The target was a bacterial PIN domain-containing protein with the sequence: MDIVSDASAFLAVALNEADREWVIEKTSGCGIISPEVLPYEIGNALIAVKRKGRLTDREVLWAFDVAQSIAVRLVSVKIHDALRIATRFNIYAYDAYYVECCLENRLPLMSLDERMCEVARKLGIKVVG

The starting design, a 63-residue minibinder, had the sequence: RQMSFREVAERQELVEALARAHRGVPEEAVEARFLRDNRRLLEERGIPDSVARFFFERALRRR

Predicted structure:
Amino acid sequence: MDIVSDASAFLAVALNEADREWVIEKTSGCGIISPEVLPYEIGNALIAVKRKGRLTDREVLWAFDVAQSIAVRLVSVKIHDALRIATRFNIYAYDAYYVECCLENRLPLMSLDERMCEVARKLGIKVVG
Amino acid sequence: RQMSFREVAERQELVEALARAHRGVPEEAVEARFLRDNRRLLEERGIPDSVARFFFERALRRR
């Protein structure tokens, strides 16, 4: 069974955040699929974590390597369709790419971002959890 | 080599356990000694140096 995952799940696991065990449990035995923007979103999030003082400069690069070691299949999404979601629900395009990925592949969403999950549910996407 | 979400956690736990043997080693030498002492095991378990360094640093210094 495959599941679409966003950067929040990857970071929870790579950085050992509070929800790590829940993410591991709920994705056990699943193949992970994500839009091609995932590595860039992870990079952006790691810089945000560093700016909050939770990682050093060296740790950012090492943490990215941890995240990159996680098995994932990267797929393209229809950008116009994702942007329609982003404008309709007033969310960032990066969040909309994951929601669109779920629709195009008919897969459930794994995300710790409450806003993304709310939008997914409104579109009939199953949210893990 | 690719890891599942669970395997990342398992490898972190392994590195944390190994790191306990290096508590008290002077900082300038501790990372290099850790990697040297555990190189074979880390290679057998498919843990790249950068991954091992991340989990080691968080186990001994900071999160």

The site was largely helical and offered two hydrophobic patches. Phe5, on the binder's first helix, lay in a pocket formed by target Ala9, Phe10, Val13, Val23, Thr27, Ile32 and Ile70. Phe54, on its third helix, rested against target Leu15, Leu55, Glu59, Trp62, Ala63 and Val66. All structures and outcomes here were computed rather than measured, and may not reflect real binding. Each variant was built from and compared with the reference, the best design up to that point, initially the starting design.

With isoleucine in place of Phe55, predicted binding was diminished. This third-helix phenylalanine had leaned on target Val66, and without it the binder could not be placed reliably. A smaller, branched side chain may have been unable to fill the space left by the ring.

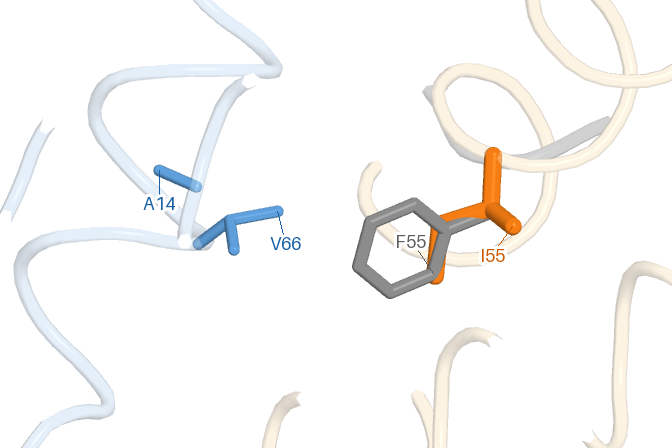
Isoleucine (orange) in place of binder Phe55 (gray), with target Ala14 and Val66 (blue). Only one of the repeated predictions is pictured each time, with dashes for its possible hydrogen bonds; the text counts only contacts that most of the models share.

When the binder took on tryptophan in place of Phe5, methionine in place of Gln12, leucine in place of Val51 and histidine in place of Arg58, its modelled engagement was impaired. In the reference, Phe5 occupied its pocket, Gln12 hydrogen-bonded to target Arg20, Val51 touched target Val66, and binder Arg58 only grazed the surface. The variant had no dependable bound structure, and no single change could be blamed.

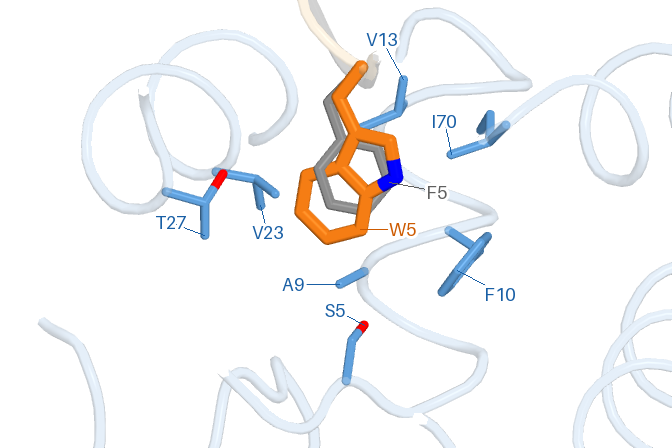
Tryptophan in place of binder Phe5, with target residues including Phe10, Val13, Val23 and Ile70.

According to the prediction, the variant with valine in place of Arg53 bound much like the reference, and it was not kept. Both side chains lay against target Trp62, suggesting that this third-helix contact needed no positive charge. Elsewhere, new polar contacts from the first helix may have offset the loss of those to target Arg58 and Asp65.

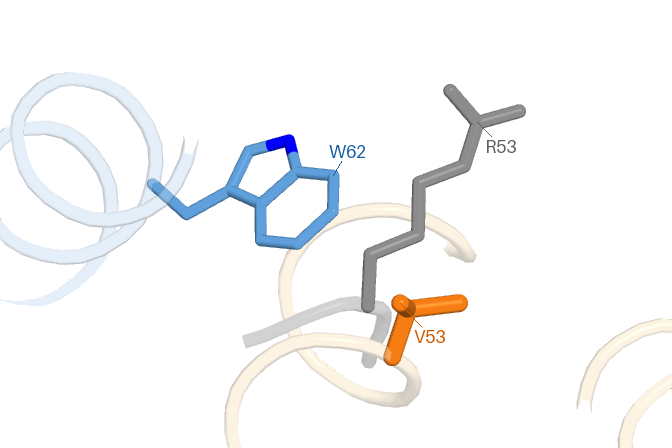
Valine in place of binder Arg53, with target Trp62.

Isoleucine in place of Arg6 was expected to make binding neither stronger nor weaker, so the reference stood. Like arginine, it contacted target Ile24 from the first helix. A new salt bridge between binder Glu13 and target Arg20 brought no net benefit, and binder Ser50 lost touch with target Trp62.

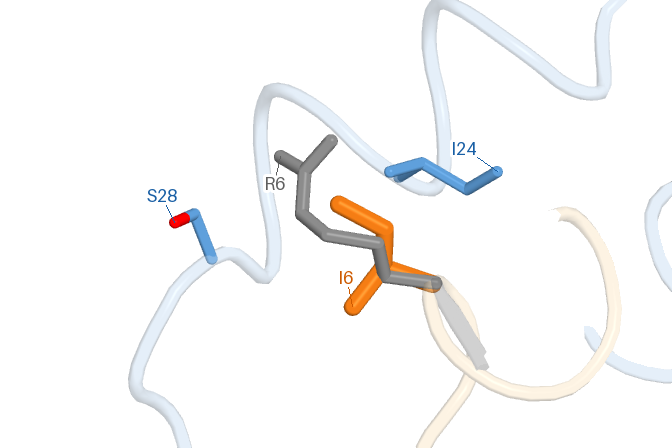
Isoleucine in place of binder Arg6, with target Ile24 and Ser28.

In terms of predicted binding, leucine in place of Arg6 left the binder on par with the reference and was not adopted. The contact with target Ile24 persisted, and the same salt bridge appeared. The hydrocarbon stem of arginine apparently served this spot as well as a wholly nonpolar side chain.

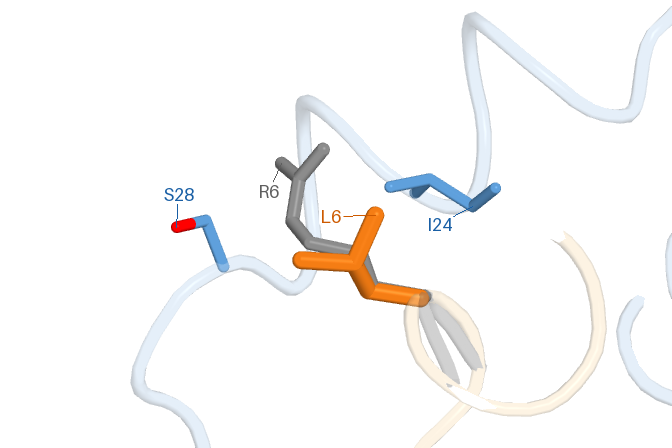
Leucine in place of binder Arg6, with target Ile24 and Ser28.

With valine in place of Phe54, the design ended up a weaker predicted binder. The ring had spanned the patch from target Leu15 to Trp62 and Val66, whereas the variant's position on the target was uncertain. Valine was probably too short to bridge these residues.

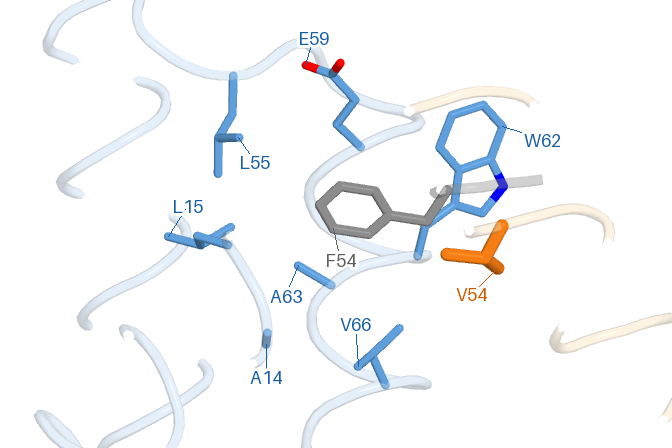
Valine in place of binder Phe54, with target residues including Leu15, Leu55, Trp62 and Val66.

With isoleucine in place of Met3, computed binding was greatly enhanced, and this variant became the reference. The loop residue kept its backbone hydrogen bonds to target Ser69 and Ala71 and now also packed against Ser69. Elsewhere, binder Val51 reached target Asp65 and binder Arg58 hydrogen-bonded to the backbone of target Leu15, while binder Ala9 left target Arg20. The branched side chain may have steadied the loop, although the gain could equally have come from these distant adjustments.

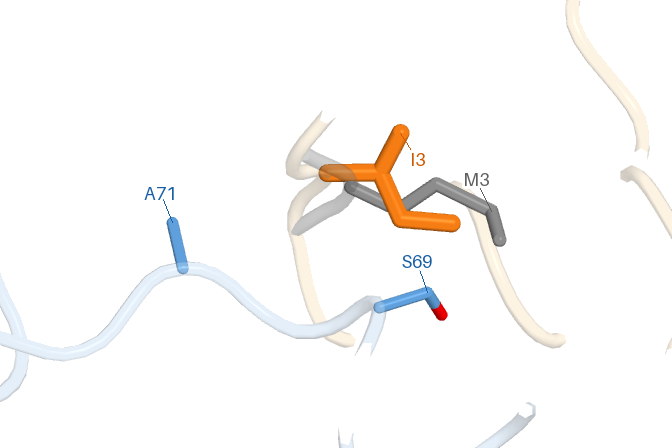
Isoleucine in place of binder Met3, with target Ser69 and Ala71.

When the binder took on methionine in place of Ile3, glutamate in place of Gln12, arginine in place of Ala17 and leucine in place of Arg53, its predicted engagement was enhanced, and all four changes were carried forward. Glu12 turned a hydrogen bond with target Arg20 into a salt bridge, and binder Ala9 regained its contact with that arginine. Leu53 stayed against target Trp62, Arg17 made no lasting contact, and Met3 retained only the backbone bonds. The charge pair was a plausible contributor, but its effect was not isolated.

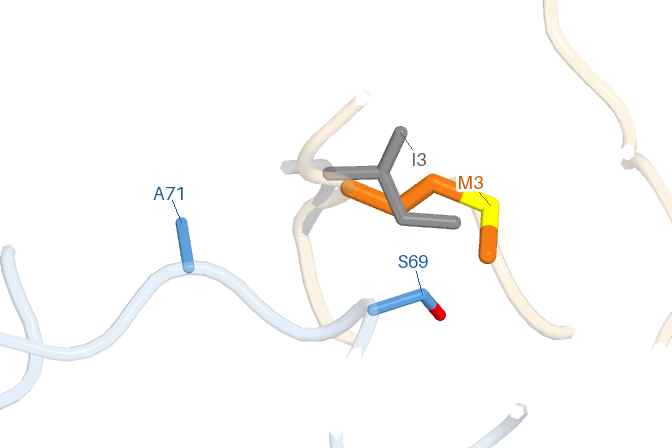
Methionine in place of binder Ile3, with target Ser69 and Ala71.

Together, methionine in place of Gln2, tryptophan in place of Phe5, valine in place of Phe55 and phenylalanine in place of Arg58 were expected to make binding far weaker. The original residues had engaged the target at Ala71, the pocket, Val66 and the Leu15 backbone, respectively. No trustworthy complex emerged, so crowding of the pocket by tryptophan remained only one of several possible causes.

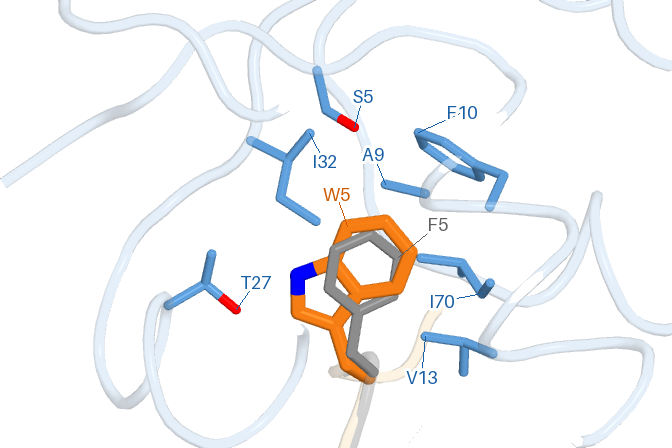
Tryptophan in place of binder Phe5, with target residues including Phe10, Thr27, Ile32 and Ile70.

In terms of modelled binding, leucine in place of each of Arg6, Val51 and Glu57, with glutamine in place of Arg62, made the binder far inferior to the reference. The leucines preserved the packing at their positions, but the salt bridge from Glu57 to target Arg58 disappeared, as did the faint contact of Arg62 with target Asn16. These differences did not clearly account for so large a decline.

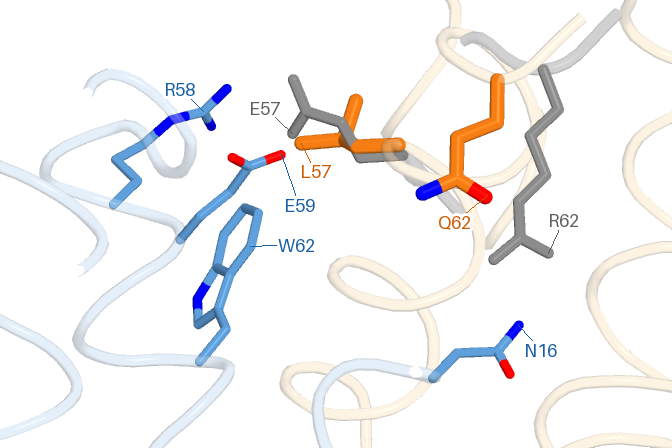
Leucine in place of binder Glu57 and glutamine in place of binder Arg62, with target Asn16, Arg58, Glu59 and Trp62.

With tyrosine in place of Arg1, phenylalanine in place of Arg6, leucine in place of Phe55 and tryptophan in place of Arg58, the design ended up a much weaker predicted binder. In the reference, these positions had brushed target Ser69, touched target Ile24 and Val66, and bonded to the backbone of target Leu15. The variant could not be positioned with confidence. Removing Phe55 had already been costly alone and may have contributed again.

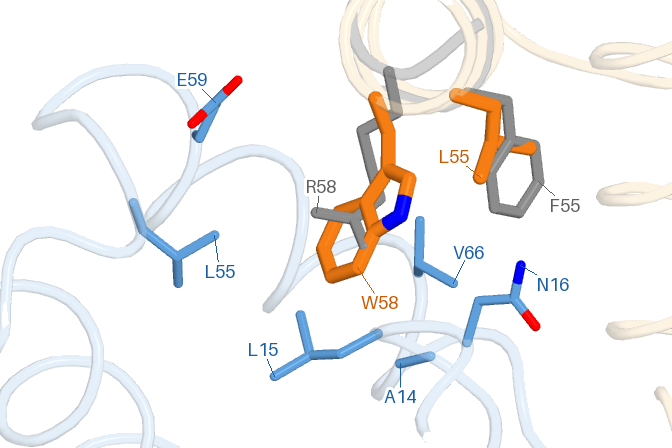
Tryptophan in place of binder Arg58 and leucine in place of binder Phe55, with target residues including Leu15, Glu59 and Val66.

With tyrosine in place of Val51, predicted binding was sharply diminished. Valine had fitted against both Asp65 and Val66 of the target, whereas tyrosine touched only Val66. The third helix probably approached too closely here to accommodate a large ring.

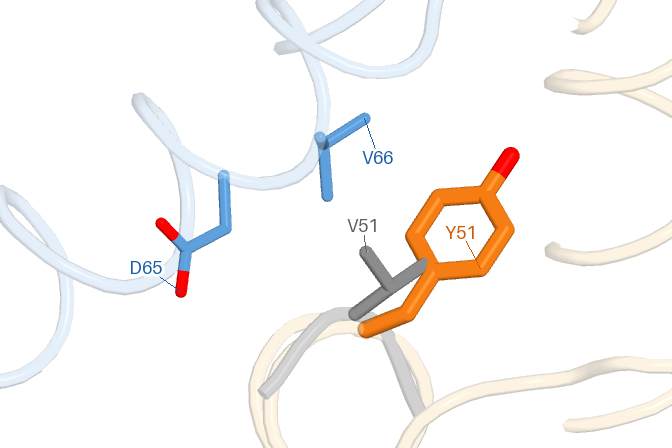
Tyrosine in place of binder Val51, with target Asp65 and Val66.

When the binder took on isoleucine in place of Met3, tryptophan in place of Ser50, aspartate in place of Leu53 and phenylalanine in place of Arg58, its computed engagement was severely impaired. Ile3 again packed against target Ser69, but Asp53 scarcely reached target Trp62. Trp50 and Phe58 made packing contacts while giving up hydrogen bonds to target Asp65 and Leu15, respectively. Binder Val51 also lost its contacts, and binder Glu31 its salt bridge to target Arg58, suggesting that the changes jointly disturbed the seating of the helices.

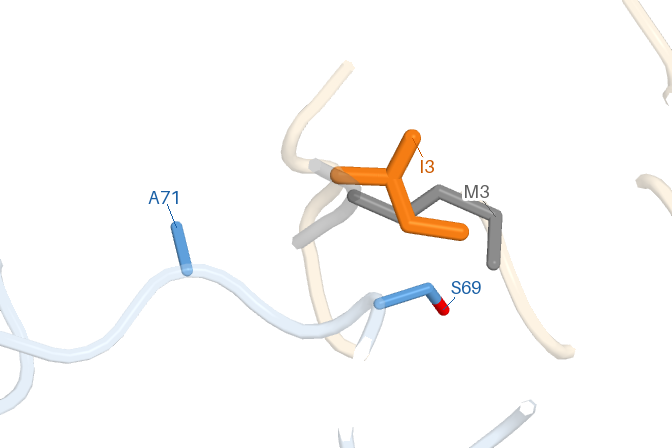
Isoleucine in place of binder Met3, with target Ser69 and Ala71.

According to the prediction, the variant with tyrosine in place of Phe5 bound about as well as the reference, which was retained. The ring kept all its pocket contacts and added a hydrogen bond to target Ser5. That bond may only have repaid the cost of burying a hydroxyl group.

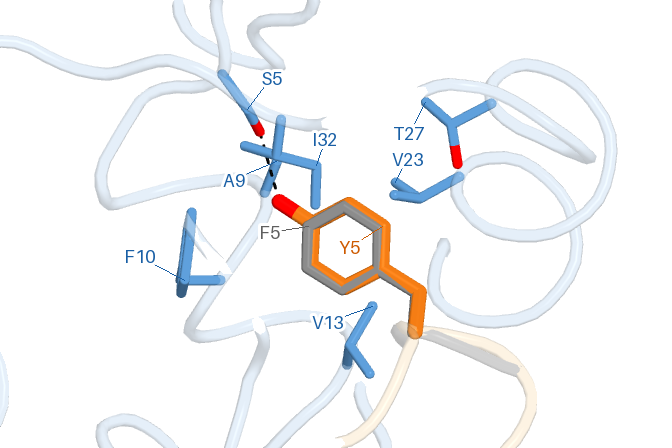
Tyrosine in place of binder Phe5, with target residues including Ser5, Phe10, Val13 and Ile32.

Alanine in place of Phe55 was expected to make binding far weaker. Only a methyl group remained where the ring had met target Val66, and the bound arrangement became uncertain. As with isoleucine, the outcome suggested a need for aromatic bulk, perhaps also to support the binder's own fold.

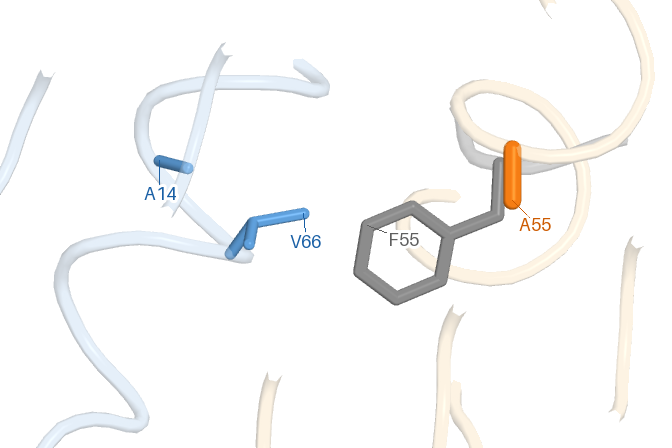
Alanine in place of binder Phe55, with target Ala14 and Val66.

In terms of predicted binding, threonine in place of Arg58 made the binder far inferior to the reference. Arginine had reached from the third helix to hydrogen-bond with the backbone of target Leu15, whereas threonine found no stable partner. A long hydrogen-bond donor seemed necessary to cross this gap.

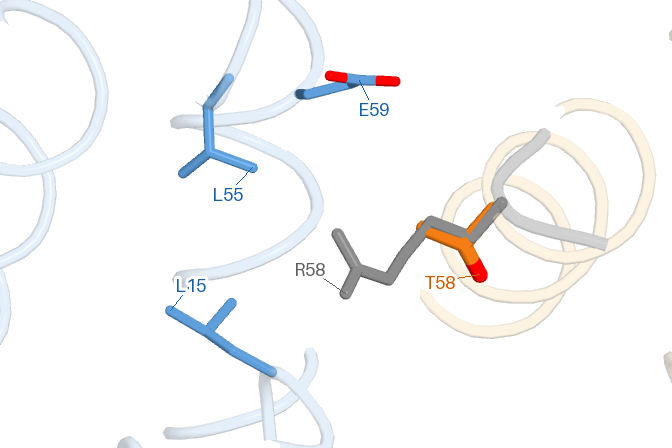
Threonine in place of binder Arg58, with target Leu15, Leu55 and Glu59.

With arginine in place of Glu57, the design ended up a much stronger predicted binder and became the reference. The contacts did not explain this, since the third-helix position lost both its salt bridge to target Arg58 and its packing against target Trp62, and now set a positive charge near that arginine. Relief of repulsion from target Glu59, which lay near Glu57 in the starting design, was one tentative explanation.

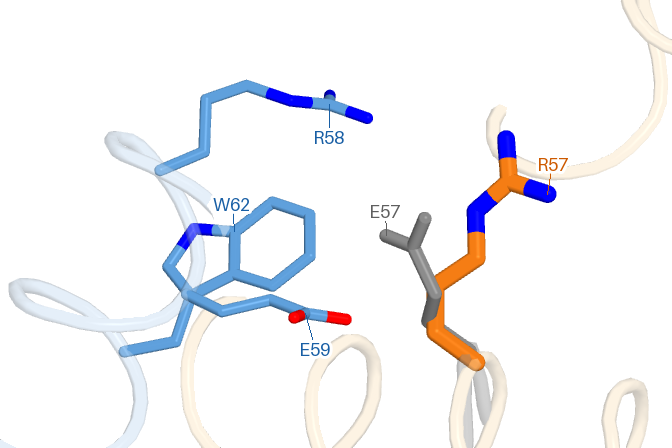
Arginine in place of binder Glu57, with target Arg58, Glu59 and Trp62.

With phenylalanine in place of Met3, modelled binding was preserved, and methionine was retained. The backbone bonds to target Ser69 and Ala71 persisted, and the new residue packed against Ser69 as isoleucine had. That packing alone therefore seemed insufficient to improve a design.

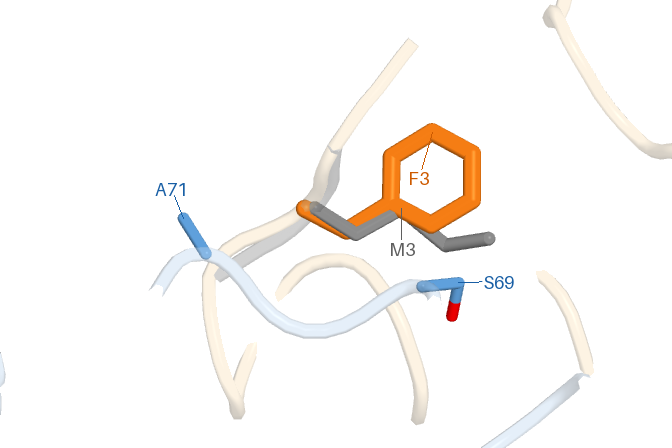
Phenylalanine in place of binder Met3, with target Ser69 and Ala71.

The best design overall carried glutamate in place of Gln12, arginine in place of Ala17, leucine in place of Arg53 and arginine in place of Glu57. It had a confidently modelled interface and was predicted to bind far better than the starting design. Its sequence was: RQMSFREVAEREELVERLARAHRGVPEEAVEARFLRDNRRLLEERGIPDSVALFFFRRALRRR

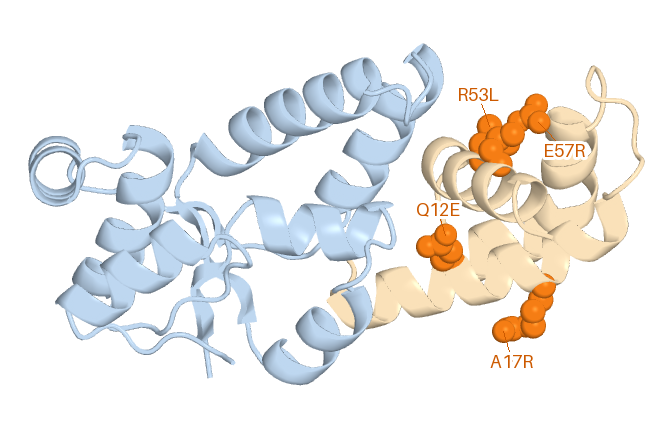
The final complex, with the target in pale blue, the binder in pale orange and the side chains that differ from the start as orange spheres.

Taken together, the predictions favored a binder anchored by aromatic rings, with phenylalanine or tyrosine at position 5 and phenylalanine at 54 and 55. They also favored a compact valine at 51 and an arginine at 58 able to reach the backbone of target Leu15. Arginine was strongly preferred to glutamate at 57. The best design also paired binder Glu12, Glu31 and Arg61 with target Arg20, Arg58 and Glu59, respectively, and binder Ser50 with target Asp65, although none of these pairs was tested alone. Position 3 bonded through its backbone with every side chain tried, and isoleucine there helped in the starting background. Positions 6 and 53 accepted either arginine or an aliphatic residue.

The changes to avoid, according to the predictions, were smaller side chains at 54 or 55, a bulky ring at 51 and a short residue at 58. Tryptophan at 5 or 50, leucine at 51, aspartate at 53 and aromatic residues at 58 appeared only in unfavorable combinations, which made them suspect without establishing their individual costs.